Design review of an antibody Fv against bacterial glutaredoxin

Target glutaredoxin: MNDELKTKLDSLISQSQVMLFIKGTPEMPQCGFSARAMEMLIDAGIYFESFDILSDEDVRQGLKEYKSWPTYPQLYVKGELMGGVDIMQEMLEEGEFDELKEKLS

Starting Fv, with heavy (HC) and light (LC) chains each numbered sequentially: VH: EVQLLESGGGLVQPGGSLRLSCAASGFKFSLFIMSWVRQAPGKGLEWVSTIFWDEDSTYDAESVKGRFTISRDNSKNTLYLQMNSLRAEDTAVYYCAKLPRESGSELRKKRKFPWGQGTLVTVSS VL: QSALTQPRSVSGSPGQSVTISCTGTRSDVRSLDFVSWYQQHPGKAPKVIIYDVSRRPSGVPDRFSGSKSGNTASLTISGLQAEDEADYYCSARYGGGYLFGGGTKVTVL

Predicted structure:
């Protein structure tokens, strides 16, 4: 991965305290898993920003390599990869989104 | 309660085929990464194959690539392993499992990683 | 040659501590990405006891601890008990899949 792409990925990851990489946009999700991830954050009352990885193939392939997470959605919190929809579902079931919301305020 | 129940094992001749199933219950199966792990009699654990929630993201161990195909039917909460061109060295107990792959941050305190009890595949003349 | 090397066996007396090493020997696995530890009693399925180097799943006692330094991850069992006698496997994330160590038999004397 070249330094220019790495710098761009770091900038995107840091764009918001909660940053979601998805297929599509919040207004027009292109994948049910991406839509589910957004729903979990919205229902938890957590502000997030998102990036449509279908809009930039370099970002799409770069993020898979950069954090060794080979699919989407990807959730980042304060620059750390939390995981995908599976980890988010576990967080929901264990009440861990409430803890996240507290740490963001 | 989370349950994973493998089935479809048995005795098969070299070169034959077998399809394993893993019935899942007690969790939202369709959203989770699932894996097959095998253990030959008296031997250690060997990862076989992994499938992500989107069904298109699959990864196979080199020892089974081209011969085994992992798949899932999210509507039936079932994981599959199609095994073709079986060899004697494929003899093992096959487990389906939810393996740890990512923890995130300190916020991830209550992780669970269920395994089935396994199904025996014996490849012998 | 296994990419993750574990000792074949370790032993200890009740109440003592034992440590099991897991070393990445190939250049592409030397950094040991996302290490997990599994316990397996005879005739039973494996159980995850440590993930992400040092974290414990729900229900795993705190006498099990994990660490990593350089190319080596370690599982330590303190306050050794008879039920800790089992086989233990390390695992690391590798590409889209996983690697397992060869396993270590823990004997409680």
């Amino acid at each position: 991965m070249n330094d220019e792409l790495k710098t761009k990925l770091d900038s995107l990851i840091s764009q918001s305290q909660v940053m979601l990489f998805i297929k599509g946009t919040p207004e027009m999700p292109q994948c049910g898993f991406s839509a589910r991830a957004m729903e979990m954050l919205i229902d938890a009352g957590i502000y997030f920003e998102s990036f449509d990885i279908l809009s930039d193939e370099d970002v799409r392939q770069g993020l898979k390599e950069y954090k060794s997470w080979p699919t989407y959605p990807q959730l980042y919190v304060k620059g750390e990869l939390m995981g995908g929809v599976d980890i988010m579902q576990e967080m929901l079931e264990e009440g861990e989104f409430d803890e996240l919301k507290e740490k963001l305020s | 309660e989370v349950q994973l129940l493998e089935s479809g094992g048995g005795l098969v001749q070299p070169g034959g085929s077998l399809r394993l199933s893993c019935a899942a219950s007690g969790f939202k199966f369709s959203l989770f990464i699932m894996s097959w792990v095998r253990q030959a009699p008296g031997k250690g654990l060997e990862w076989v194959s992994t499938i992500f929630w989107d069904e298109d993201s699959t990864y196979d161990a080199e020892s089974v690539k081209g011969r085994f195909t992992i798949s899932r039917d999210n509507s039936k909460n079932t994981l599959y392993l199609q095994m073709n061109s079986l060899r004697a060295e494929d003899t093992a107990v096959y487990y389906c499992a939810k393996l740890p792959r990512e923890s995130g941050s300190e916020l991830r305190k209550k992780r669970k990683f269920p395994w089935g009890q396994g199904t025996l595949v014996t490849v012998s003349s | 040659q296994s990419a993750l090397t574990q000792p074949r066996s370790v032993s200890g007396s009740p109440g003592q501590s034992v440590t099991i090493s897991c070393t990445g020997t190939r250049s592409d696995v030397r950094s040991l990405d996302f290490v997990s530890w599994y316990q397996q009693h005879p005739g039973k399925a494996p159980k995850v006891i440590i993930y992400d180097v040092s974290r414990r799943p729900s229900g795993v006692p705190d006498r099990f601890s994990g660490s990593k330094s350089g190319n080596t991850a370690s599982l330590t069992i303190s306050g050794l008990q008879a039920e800790d006698e089992a086989d233990y496997y390390c695992s690391a994330r590798y590409g889209g899949g996983y690697l397992f160590g060869g396993g270590t038999k823990v004997t409680v004397l």

All structures and binding changes here came from computational prediction, and none was measured in the lab.

Design 1. Upon HC I33→L, the complex was predicted to form less readily. In CDR-H1, HC I33 had rested against target W69 and D86 (residues without a chain label are the target's). Leucine has the same size and hydrophobicity, yet it gave no reliable pose, leaving no contacts to explain the loss. The starting Fv remained the baseline.

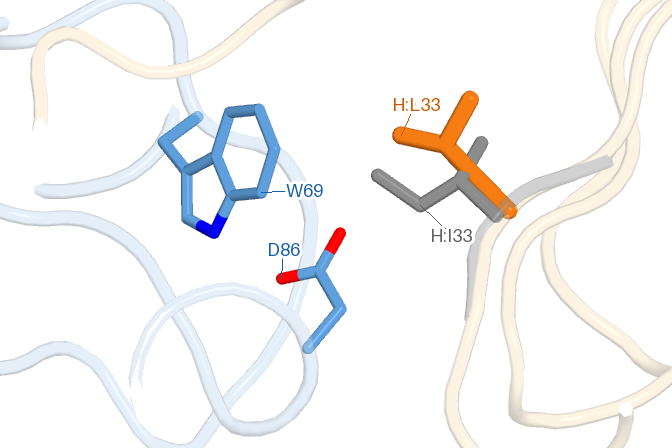
HC I33→L beside W69 and D86, with the old side chain gray, the new one orange and target residues blue. In every panel, a dashed line is a polar contact in that particular model; the text goes by what most predictions agree on, which may be fewer bonds.

Design 2. With HC S30→Q and HC R101→F in place, the binder was predicted to outbind the baseline, and both replacements were carried forward. HC 30 only grazed F33 either way. In CDR-H3, arginine had contacted W69, whereas phenylalanine covered both W69 and P70, a surface plausibly suited to a nonpolar ring. HC S103 also settled against L81 and M82 and hydrogen-bonded to the M82 backbone, while HC I33 and HC E102 drew back from W69. Neither replacement was tested alone.

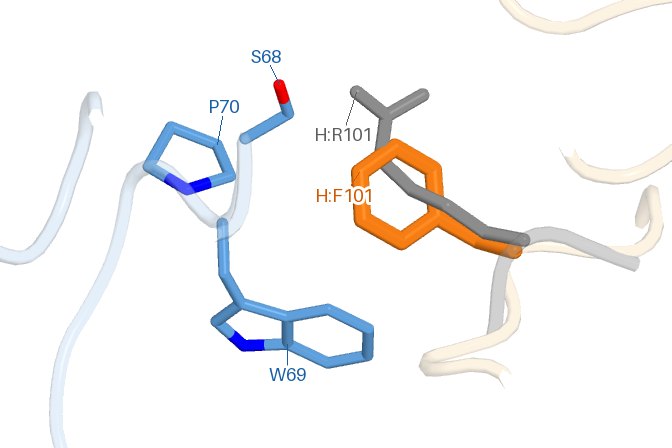
HC R101→F beside S68, W69 and P70.

Design 3. Predicted affinity after HC L31→M and HC S103→L stood far below that of the baseline. HC L31 had lain against F33, V85 and Q89, and HC S103 had hydrogen-bonded to the strand backbone at L81 and M82. The model could not place this binder reliably. Losing the serine hydroxyl may have mattered, but the two effects could not be separated.

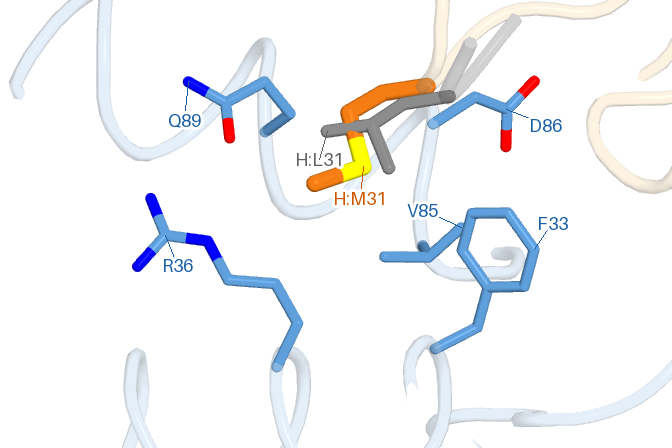
HC L31→M beside F33, V85 and Q89.

Design 4. Upon HC F101→Y, the modelled complex formed far less readily, and no dependable pose emerged. Tyrosine adds only a hydroxyl to the ring that had covered W69 and P70. That polar tip may have lacked room or a hydrogen-bond partner.

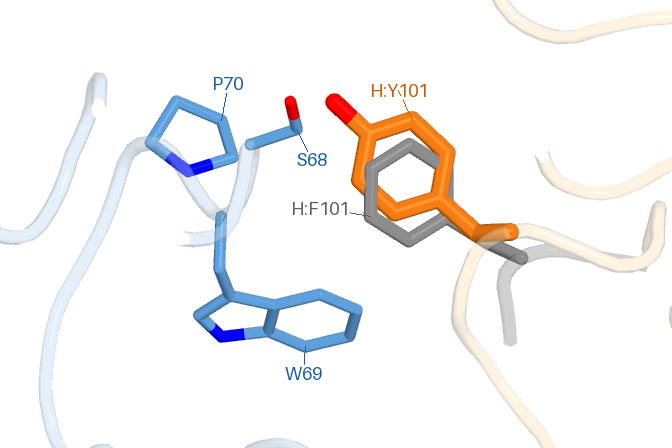
HC F101→Y beside S68, W69 and P70.

Design 5. With HC F101→K and HC S105→P in place, the binder was expected to underperform the baseline. Lysine reached W69 but missed P70, as arginine had. Proline, also in CDR-H3, kept the serine's contact with M82 and added V77, but gave up a hydrogen bond to E80. HC S103 lost both backbone hydrogen bonds, perhaps because the loop shifted.

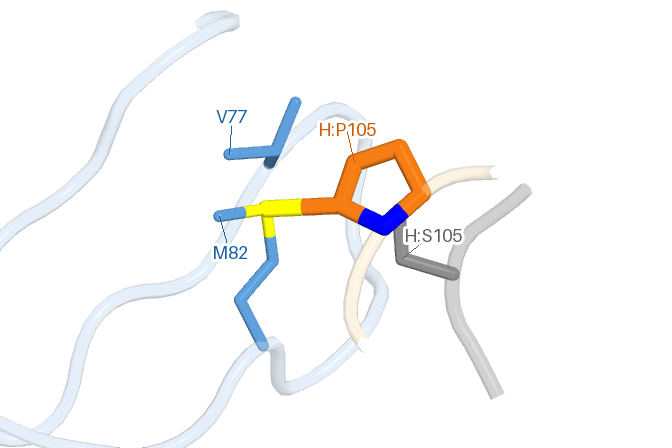
HC S105→P beside V77 and M82, with the old binder laid onto the new pose.

Design 6. Computed affinity after HC W53→M and LC R93→A fell far below the baseline's. The CDR-H2 tryptophan had spanned F33, W69, T71, G84, V85 and D86 and hydrogen-bonded to the Y72 backbone. Methionine retained only F33, V85 and D86. In CDR-L3, alanine lost the arginine's hydrogen bond to the S68 backbone. Either loss could have contributed, and HC F101 also left P70.

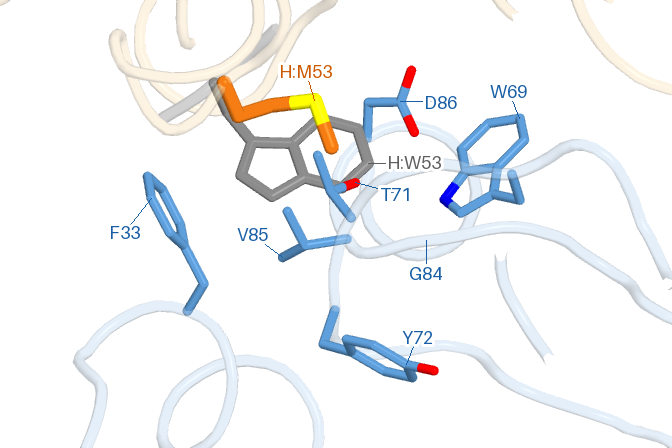
HC W53→M beside F33, W69, T71, Y72, V85 and D86.

Design 7. Upon HC F52→Y, the complex was predicted to form less readily. Both rings sat against P70 and T71, and the added hydroxyl made no hydrogen bond to the target. HC W53 lost W69 and HC Y59 lost P70, suggesting that the replacement disturbed its CDR-H2 neighbors.

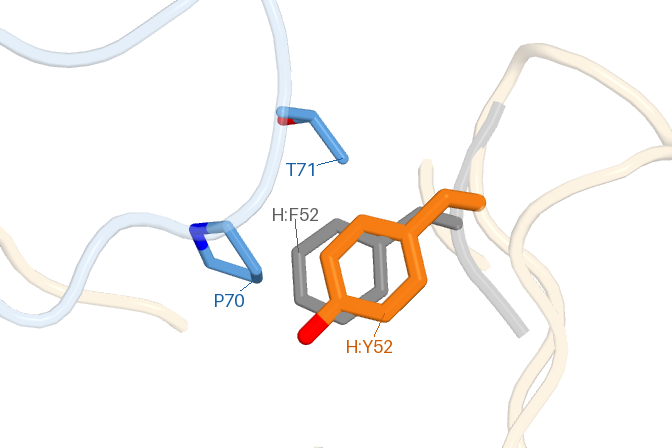
HC F52→Y beside P70 and T71.

Design 8. With HC F52→I and HC R111→S in place, the modelled binder underperformed the baseline. Isoleucine held T71 but not P70, and serine gave up the CDR-H3 arginine's salt bridge with E90. HC W53 lost its hydrogen bond to Y72, and HC E102 came close to the like-charged E90. New salt bridges from HC E55 to K23 and R60 apparently did not compensate.

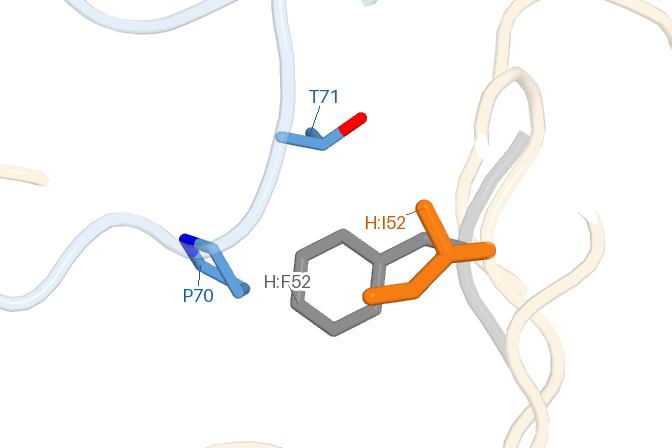
HC F52→I beside P70 and T71.

Design 9. Predicted affinity after HC S105→M stood far below that of the baseline. Serine had touched M82 and hydrogen-bonded to E80. Methionine could not supply that bond, but without a trustworthy pose the size of the drop went unexplained.

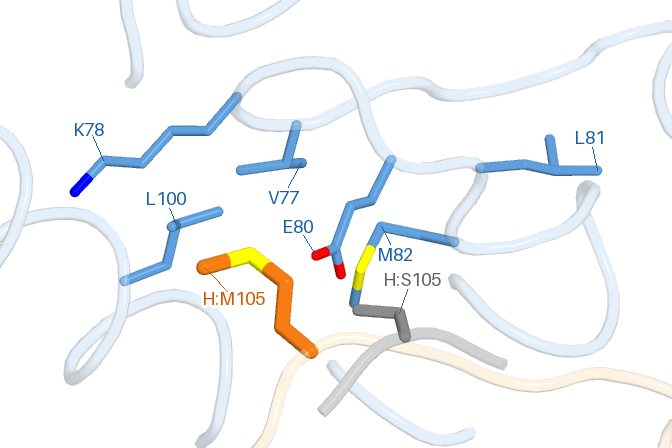
HC S105→M beside V77, E80 and M82.

Design 10. Upon HC S103→P, the computed complex formed less readily. Proline only brushed L81, where serine had made hydrogen bonds to the backbone of L81 and M82. With neither a hydroxyl nor a backbone NH, proline has no donor to offer a strand edge, which probably accounted for the decline. Further along the loop, HC R108 and HC R111 lost packing against E90.

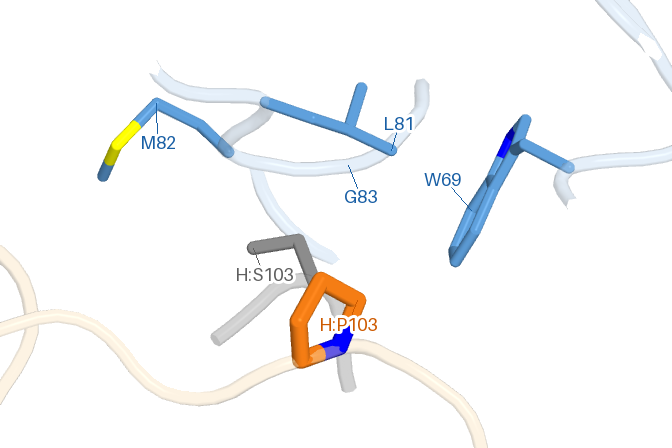
HC S103→P beside W69, L81 and M82.

Design 11. With HC W53→Y in place, the binder was predicted to outbind the baseline and took its place. Tyrosine kept F33, T71, V85 and D86 but gave up W69, G84 and the Y72 hydrogen bond. In exchange, it hydrogen-bonded to T71 and the V85 backbone. A ring with a well-placed hydroxyl seemed to suit this partly polar site better than a broader ring did.

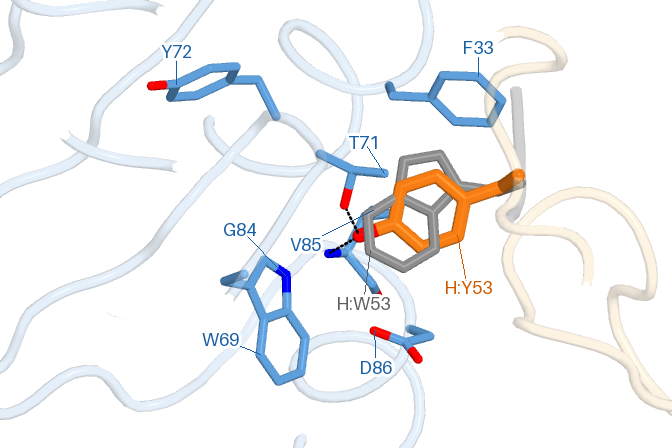
HC W53→Y beside F33, T71, Y72, V85 and D86.

Design 12. Modelled affinity after HC Y53→T fell far below the baseline's. Threonine touched only F33 and made neither of the tyrosine's hydrogen bonds, while HC S103 lost its hold on the strand. A hydroxyl apparently needed the ring's reach and packing surface to be useful here.

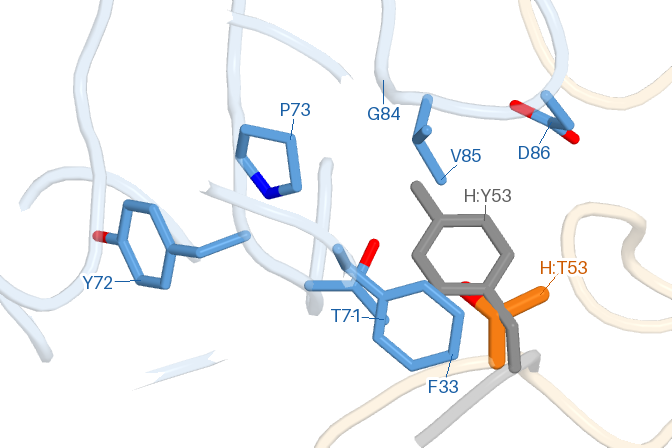
HC Y53→T beside F33, T71, V85 and D86.

Design 13. Upon HC L31→F and HC E102→N, the complex was expected to form less readily. Phenylalanine kept the leucine's contacts with F33, V85 and Q89 and added R36. Asparagine lay against W69, which the CDR-H3 glutamate had only skimmed. However, HC S103 again lost both backbone hydrogen bonds, which may have outweighed the added packing.

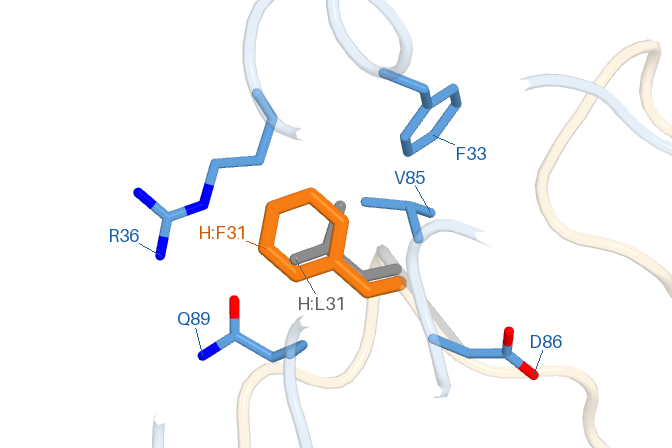
HC L31→F beside F33, R36, V85 and Q89.

Design 14. With HC I33→N and LC S31→R in place, the modelled binder outbound the baseline, and both replacements were kept. HC 33 had only marginal contact with D86 before and after, and neither residue at LC 31, in CDR-L1, engaged the target steadily. HC E55 gained a salt bridge with K23. Any benefit was probably indirect and could not be assigned to either replacement.

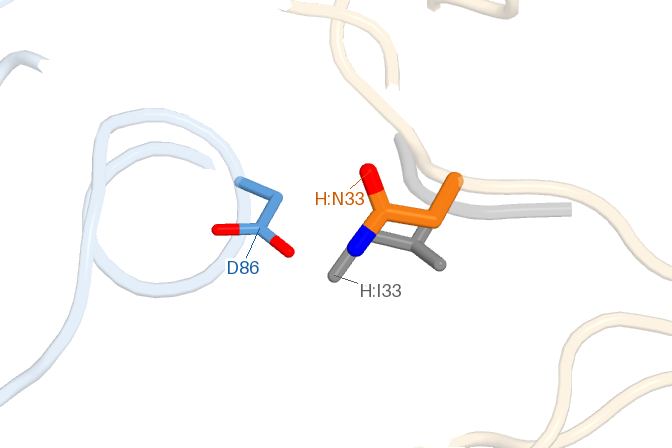
HC I33→N beside D86.

Design 15. Predicted affinity after HC Y53→W and HC S105→E stood far below that of the baseline, with no reliable pose. The pair removed the tyrosine that hydrogen-bonded to T71 and V85 and put an acid where serine had touched M82. Tryptophan had been accommodated earlier, so repulsion between the new glutamate and nearby E80 was a plausible but untested contributor.

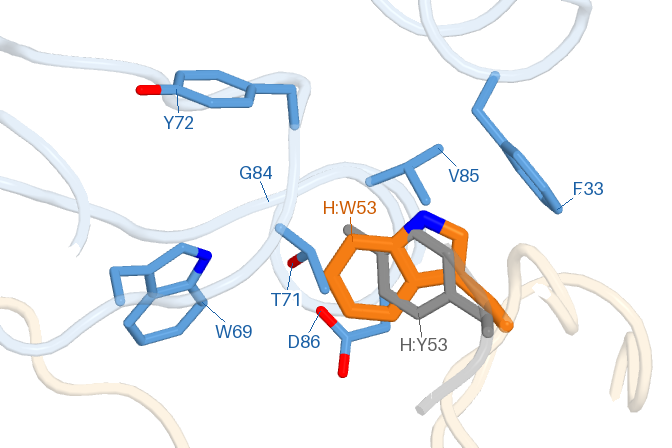
HC Y53→W beside F33, T71, V85 and D86.

Design 16. Upon HC F101→T and HC S103→R, the computed complex formed far less readily. Threonine only grazed S68 and W69, where phenylalanine had covered W69 and P70. Arginine lost the serine's packing and its hydrogen bonds to L81 and M82, and merely brushed K67. Two CDR-H3 anchors went together, so their shares of the loss were unknown.

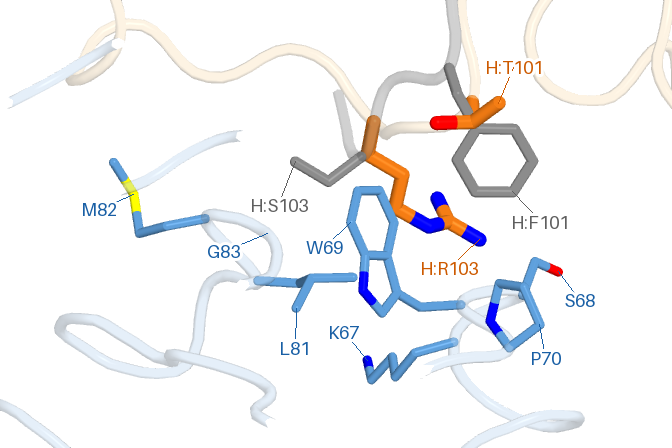
HC S103→R and HC F101→T beside K67, W69, P70, L81 and M82.

Design 17. With HC E55→D and HC S105→Y in place, the binder was predicted to underperform the baseline. In CDR-H2, glutamate had bridged both K23 and R60, but the shorter aspartate reached only R60. Tyrosine touched M82 as serine had, yet HC L107 lost V77 and M82, and HC K110 lost its backbone hydrogen bond to E96. The larger ring may have displaced the loop.

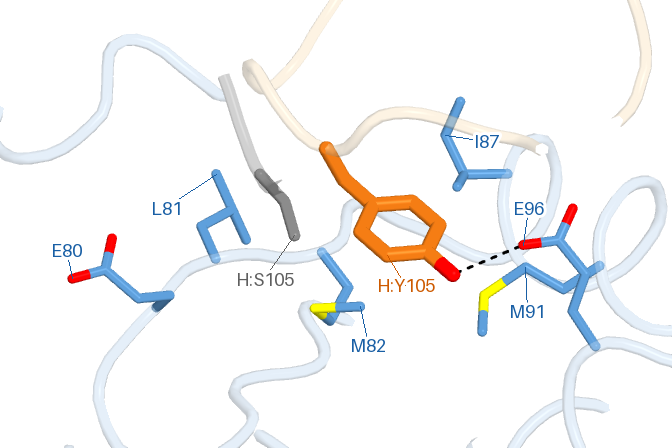
HC S105→Y beside E80, M82 and I87.

Design 14 was the best overall, with a confidently modelled interface and predicted binding far better than the starting Fv's. It carried HC S30→Q, HC I33→N, HC W53→Y, HC R101→F and LC S31→R.

Final Fv: VH: EVQLLESGGGLVQPGGSLRLSCAASGFKFQLFNMSWVRQAPGKGLEWVSTIFYDEDSTYDAESVKGRFTISRDNSKNTLYLQMNSLRAEDTAVYYCAKLPFESGSELRKKRKFPWGQGTLVTVSS VL: QSALTQPRSVSGSPGQSVTISCTGTRSDVRRLDFVSWYQQHPGKAPKVIIYDVSRRPSGVPDRFSGSKSGNTASLTISGLQAEDEADYYCSARYGGGYLFGGGTKVTVL

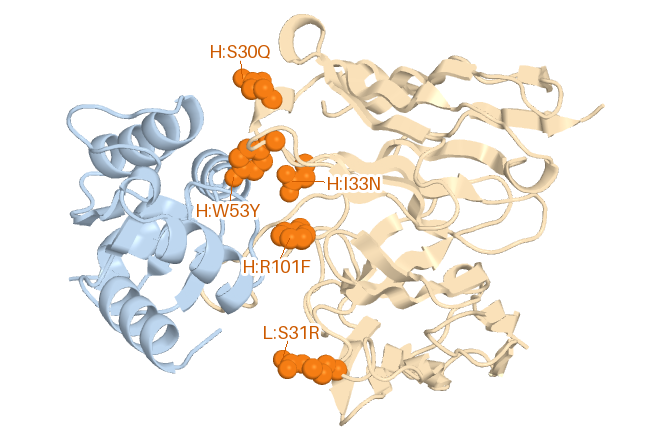
The whole final complex, with the target pale blue, the binder pale orange and side chains that differ from the start as orange spheres.

Against this target, the predictions favored three aromatic side chains. Tyrosine at HC 53 packed among F33, T71, V85 and D86 while making two hydrogen bonds. Phenylalanines at HC 52 and HC 101 covered the W69, P70 and T71 loop. They also favored a small hydrogen-bond donor, serine, at HC 103 against the L81 and M82 backbone, with serine retained at HC 105 beside M82. HC L31, HC F32 and HC L107 supplied further packing.

Around this core, the favored design matched charges. Acidic HC D54 and HC E55 paired with K23, and HC E55 also reached R60. Basic HC K98 and HC R111 paired with E90, HC K112 with E94 and HC K109 with E99, while LC R93 hydrogen-bonded to the S68 backbone. These residues were never varied alone, so their individual worth remained uncertain.

The predictions disfavored adding a hydroxyl at HC 52 or HC 101, dropping the ring at HC 53, and replacing either CDR-H3 serine at HC 103 or HC 105. Extra packing elsewhere did not rescue designs that broke the HC S103 hydrogen bonds to the target's strand.